# Fitting a minibinder to a thioredoxin domain-containing protein

How can one small protein satisfy a surface that mixes nonpolar side chains, charges of both signs and exposed backbone? That is the problem posed by this site on a thioredoxin domain-containing protein. Nonpolar groups gain from burial, whereas polar groups need partners to replace the water they lose.

Target sequence: MKKITSPAEFQVSIQSSNLIVAVFKADWCSDCKFIDPFMPEVEAKYEGRLTLIEVDVDQVGDVSQEQNILGIPSFVAYTDGRELVRFVNKLRKSREEIEDFLNKALDVYHTLHDTPETRDTL

Starting binder, 74 residues: NLNIEIMDKFFEITEEYYKKIKDSEEDLEDEKEFEIDGERFRVELEADGEELEAWLYDIEDDENIMMSFIFKLR

Predicted complex (target, then binder):
Amino acid sequence: MKKITSPAEFQVSIQSSNLIVAVFKADWCSDCKFIDPFMPEVEAKYEGRLTLIEVDVDQVGDVSQEQNILGIPSFVAYTDGRELVRFVNKLRKSREEIEDFLNKALDVYHTLHDTPETRDTL
Amino acid sequence: NLNIEIMDKFFEITEEYYKKIKDSEEDLEDEKEFEIDGERFRVELEADGEELEAWLYDIEDDENIMMSFIFKLR
Repeated sequence: MKKITSPAEFQVSIQSSNLIVAVFKADWCSDCKFIDPFMPEVEAKYEGRLTLIEVDVDQVGDVSQEQNILGIPSFVAYTDGRELVRFVNKLRKSREEIEDFLNKALDVYHTLHDTPETRDTL
Repeated sequence: NLNIEIMDKFFEITEEYYKKIKDSEEDLEDEKEFEIDGERFRVELEADGEELEAWLYDIEDDENIMMSFIFKLR
């Protein structure tokens, strides 16, 4: 997972026309440590469909505050510099919940790249 | 899993609302409520003719967005 090292790098990353999913986390976060063992497999499963980037809330300036991240780990999907969907709450997140979120983010992303007549197939 | 059910219901409500308003250019606001396993939730919806935005809250929480959805109309 690509680690974002500055607010400028974050802004450049989310301007991509690809589906970019930011994972907001911290080293002190036990729920973040809970997901660490399986996130490499999740990343591999979605390779070619979306890109995961890692944002440490303590190390990357004010990005988490500016994005209104109120709990970690949190997942926010972006394309073309705008937010599409987010998965933010205080609960521990399972692999199944994270993958369900990624699938819905893909559905939204594909709707933006389809004609209006095909959006009903979501 | 409770989070999955909540997420699915939020998306269902948002997609149903999108289908209802997708041809409208008017500024629209609405609010929906739902319940999963005794927990209540509120969905706020706003459209301005170009975008539909939806926000999911716990029913008693006015400040913390649990999930959001932004969908282009134009």

All structures and binding effects here come from computation, not from experiment.

The binder's first helix lies against the target's helical residues E97, D100, F101 and K104 and reaches its tail, R119 to L122. Alongside, the binder's fourth strand makes backbone hydrogen bonds with target L84, R86 and V88. Each round modifies the best design so far, and changes carry forward only if they improve on it.

## Round 1: N1K + K72W

Predicted affinity is about the same. At the binder's N-terminus, K1 gives up the contact N1 makes with target E97. On the strand, W72 removes a positive charge beside target R82 but loses contact with target L112 and R119. The pose shifts and a backbone hydrogen bond to target V88 disappears, so gains and losses may cancel.

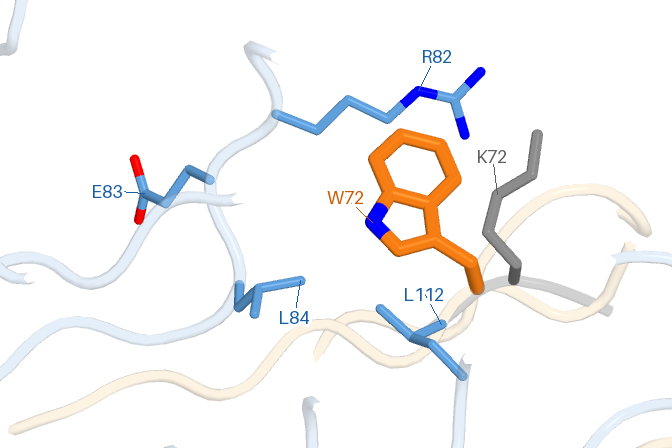
K72W near target R82 and L112, with the old side chain gray, the new one orange and target residues blue. Here and below, any dashes link polar atoms that lie close in one sampled model; the description keeps to bonds found in a majority of the models.

## Round 2: M7K + F71M + L73R

This variant is a poorer predicted binder, and its placement is uncertain. Originally, helix residue M7 rests against target F87, D100 and F101, strand residue F71 meets target T111 and the tail, and loop residue L73 grazes target R119. Burying lysine's charge in an aromatic patch is a plausible cost, though the changes cannot be separated.

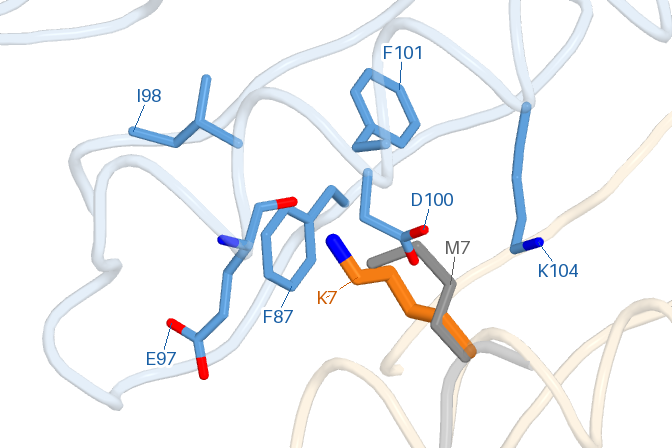
M7K laid onto the earlier pose, near target F87, D100 and F101.

## Round 3: M7I + K22Y

Predicted affinity is lower, with no reliable pose to inspect. Isoleucine keeps binder position 7 nonpolar, but its branched shape may fit target F87 and F101 less well than flexible methionine. Farther along the helix, tyrosine cannot reproduce the salt bridge from K22 to target D120. Either change could be responsible.

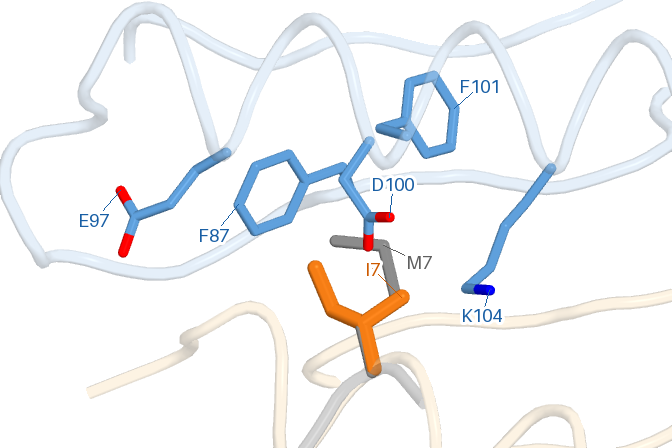
M7I superimposed on the earlier pose, beside target F87 and F101.

## Round 4: N1H + M7K + I70Y

The result is a poorer predicted binder whose position on the target is unresolved. M7K again brings charge to the aromatic patch, making it a suspect. However, the binder also replaces N1, which touches target E97, and strand residue I70, which lies against target E83 and pairs with the backbone of target L84.

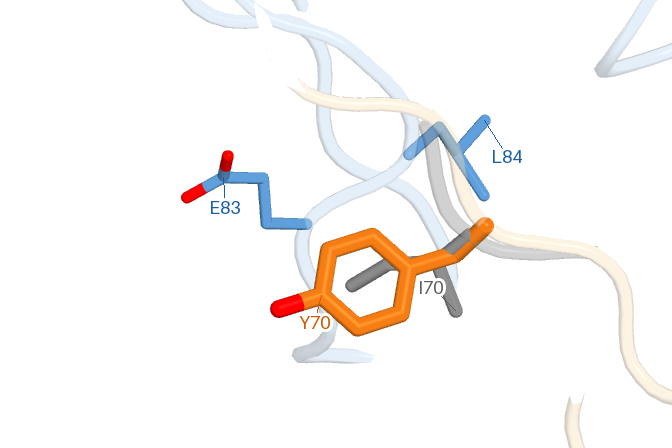
I70Y placed in the earlier pose, next to target E83 and L84.

## Round 5: N3E + F71I

Predicted affinity hardly moves. In the helix, E3 trades a hydrogen bond to target E97 for a like charge beside it. The smaller I71 only brushes target T111 and L112, where F71 reaches the tail. The contacts do not explain why these losses are tolerated.

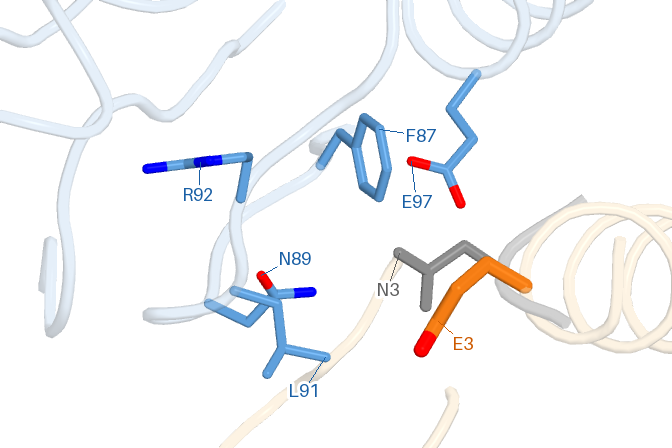
N3E with target E97, F87 and R92.

## Round 6: N64K + F71M

This pair leaves predicted affinity essentially unchanged. Binder loop residue 64 switches its contact from target L70 to target K90. M71 retains the contacts of F71 with target T111, R119 and L122, suggesting that a flexible nonpolar chain can stand in for the ring.

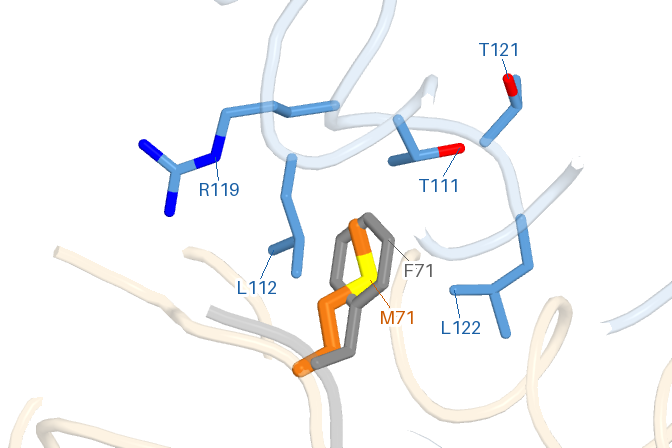
F71M among target T111, R119 and L122.

## Round 7: N3E + Y18F

The variant is a comparable predicted binder, so the starting design remains the best design so far. E3 again sits by the negative target E97 without a hydrogen bond. Later in the helix, Y18 touches target R119, while F18, lacking the hydroxyl, finds no lasting partner. Neither lost interaction appears essential here.

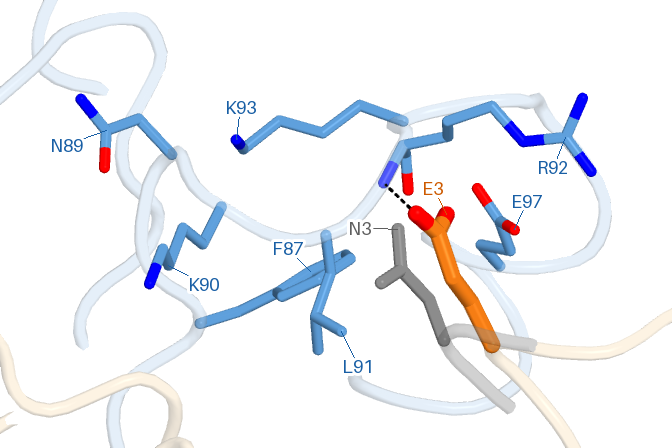
N3E in the vicinity of target E97, N89 and K93.

## Round 8: E15Q + K22R + K72P

Predicted affinity is higher, and all three changes carry forward. In the helix, Q15 stays against target L122 and adds a hydrogen bond to its backbone; an amide can donate such a bond, which a charged glutamate cannot. R22 preserves the salt bridge to target D120.

On the strand, P72 keeps contact with target R82 and L112 without placing a positive charge by the arginine, although a backbone hydrogen bond to target R119 goes. The new bond and the reduced repulsion may both contribute.

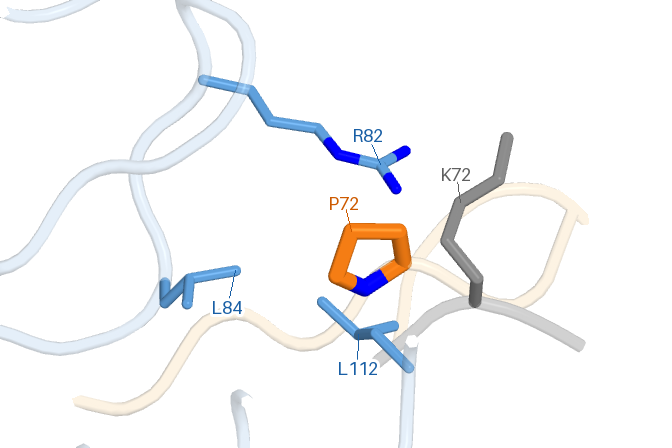
K72P beside target R82, L84 and L112.

## Round 9: Y18W + F71L

There is no clear change in predicted affinity. The larger W18 meets target T111 instead of R119 and L122, while binder L71 keeps target V108 but releases T111 and L122. This region seems to accept some rearrangement of its packing.

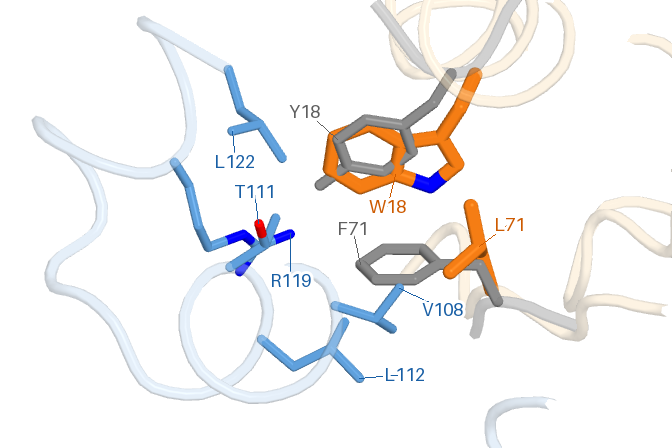
Y18W and F71L with target V108, T111, R119 and L122.

## Round 10: Y18F + F69L

This is a far better predicted binder and becomes the best design so far. F18 keeps the tyrosine's contacts with target R119 and L122. On the strand, F69 rests on target V108, whereas L69 lightly touches target L84, V85 and V108. Elsewhere, binder Q15 gains target T121 and binder M67 gains target F87, while binder F11 loses target V108.

Leucine may let its neighbors settle more closely, but the contacts do not account for so large a gain. Y18F brings no improvement in round 7, yet its context differs there, so neither change earns sole credit.

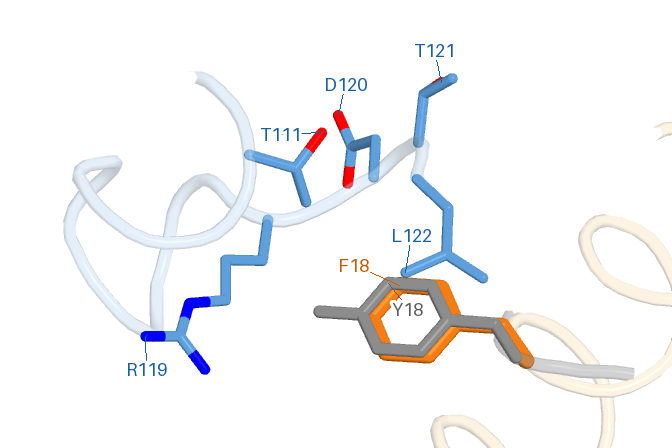
Y18F near target T111, R119 and L122.

## Round 11: M7N + Q15V + I70N

Predicted affinity is much lower. Short, polar N7 only skims the target and loses methionine's contact with target F101. V15 touches target L122 but has no side-chain group to bond with its backbone. N70 maintains the strand's hydrogen bond to target L84, so the helix changes seem the likelier causes.

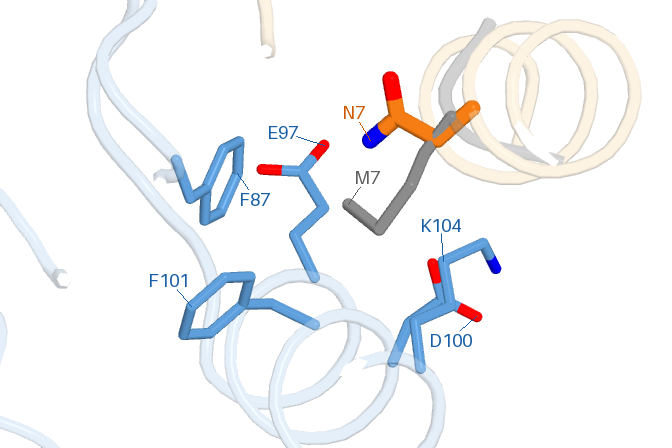
M7N with target F87, D100, F101 and K104.

## Round 12: I65P + P72K

These changes give a poorer predicted binder. Binder loop position 65 grazes target V88 before and after. K72 restores the positive charge beside target R82 and loses the contacts P72 now has with target L112 and R119. Repulsion is a reasonable explanation, though P65 might also strain the loop.

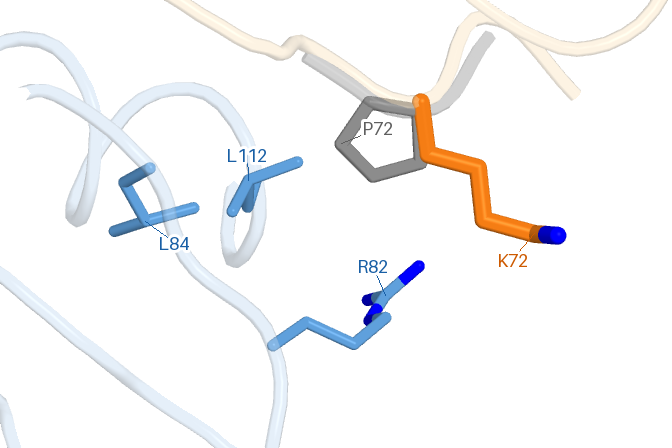
P72K next to target R82, L84 and L112.

## Round 13: R22Q + N64D

Predicted affinity stays roughly level. Q22 retains arginine's hydrogen bond to the backbone of target R119 but loses the salt bridge to target D120. Meanwhile, binder D64 turns a faint contact with target K90 into a salt bridge. One ion pair may compensate for the other.

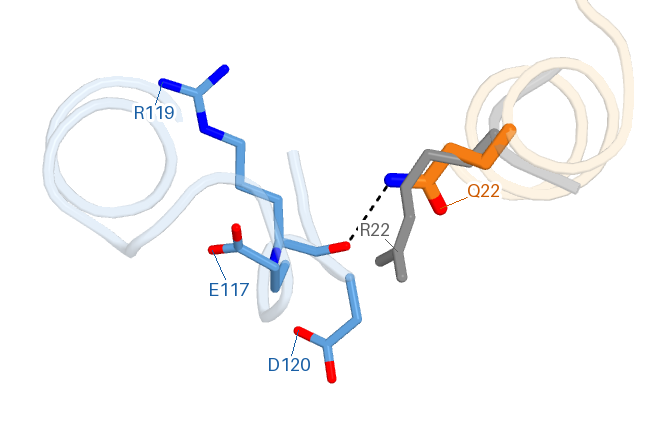
R22Q alongside target E117, R119 and D120.

## Round 14: M7F + M67Y

The pair makes a much poorer predicted binder. F7 keeps target F87 but loses D100 and F101. On the strand, Y67 adds target V85 to its contacts with F87 and F101, yet neighboring binder M66 loses its backbone bond to target V88. Two rigid rings may crowd a patch that two methionines can mold around.

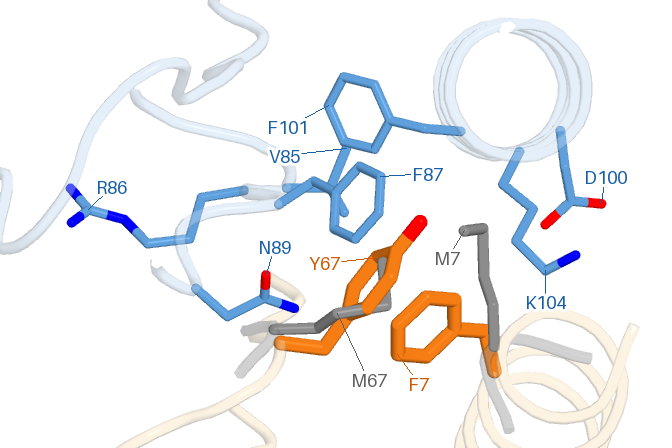
M7F and M67Y around target V85, F87 and F101.

## Round 15: N1H + F11A + I70N

Predicted affinity is far lower, and no dependable pose emerges. Alanine removes the helix ring that lies against target K104, and histidine replaces an asparagine now hydrogen-bonded to target E97. N70 can pair with target L84, as round 11 shows, but asparagine generally favors strands less than isoleucine. Any of these could contribute.

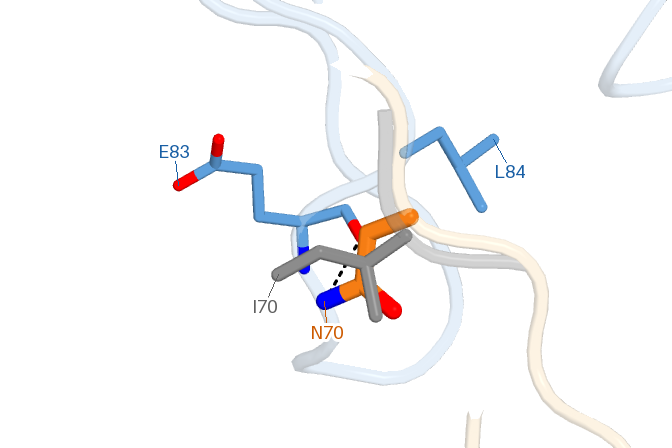
I70N overlaid on the earlier pose, by target E83 and L84.

## Round 16: L2F + Q15S

The variant is a better predicted binder, and both changes are kept. Binder position 2, at the start of the helix, has no persistent target contact in either form. The smaller S15 loses target T121 but keeps the hydrogen bond to the backbone of target L122. Binder K19 gains contact with target D120, while binder N1 loses its bond to target E97. These contacts leave the gain largely unexplained.

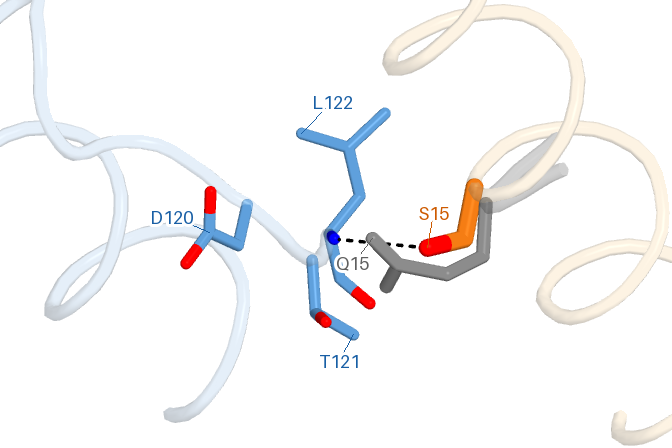
Q15S near target D120, T121 and L122.

## The resulting design: L2F + E15S + Y18F + K22R + F69L + K72P

The design from round 16 is the best overall, a far better predicted binder than the start, with a confidently modelled interface.

Final sequence: NFNIEIMDKFFEITSEYFKKIRDSEEDLEDEKEFEIDGERFRVELEADGEELEAWLYDIEDDENIMMSLIFPLR

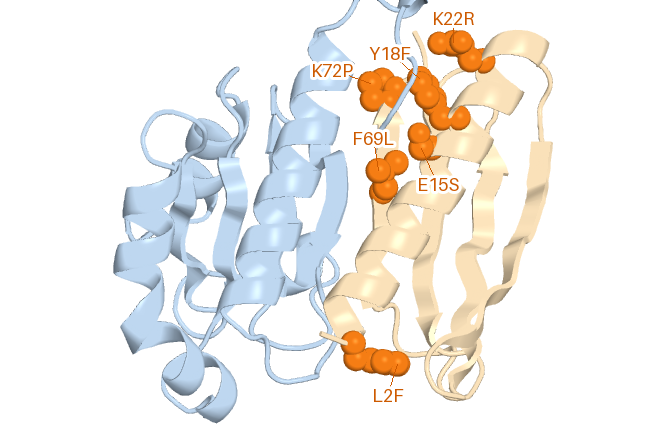
The final complex, with the target pale blue, the binder pale orange and side chains that differ from the start as orange spheres.

## What this target wants from a binder

The predictions favor a strand whose residues 66, 68 and 70 pair with the target's backbone, beside a helix that supplies nonpolar packing. Flexible binder M7 and M67 cover target F87 and F101, and binder F11 lies against target V85 and K104. Leucine at binder position 69 accompanies the largest gain, while position 71 accepts several nonpolar side chains.

At the target's tail, the favored binder has a neutral hydrogen-bonding residue at 15, an aromatic ring at 18 and arginine at 22 facing target D120. Near target R82, it has a compact, uncharged proline at 72.

The predictions discourage positive charge at binder position 72, loss of the ring at 11, and replacement of M7 or I70. Because every change comes with others, these remain inferences from combinations.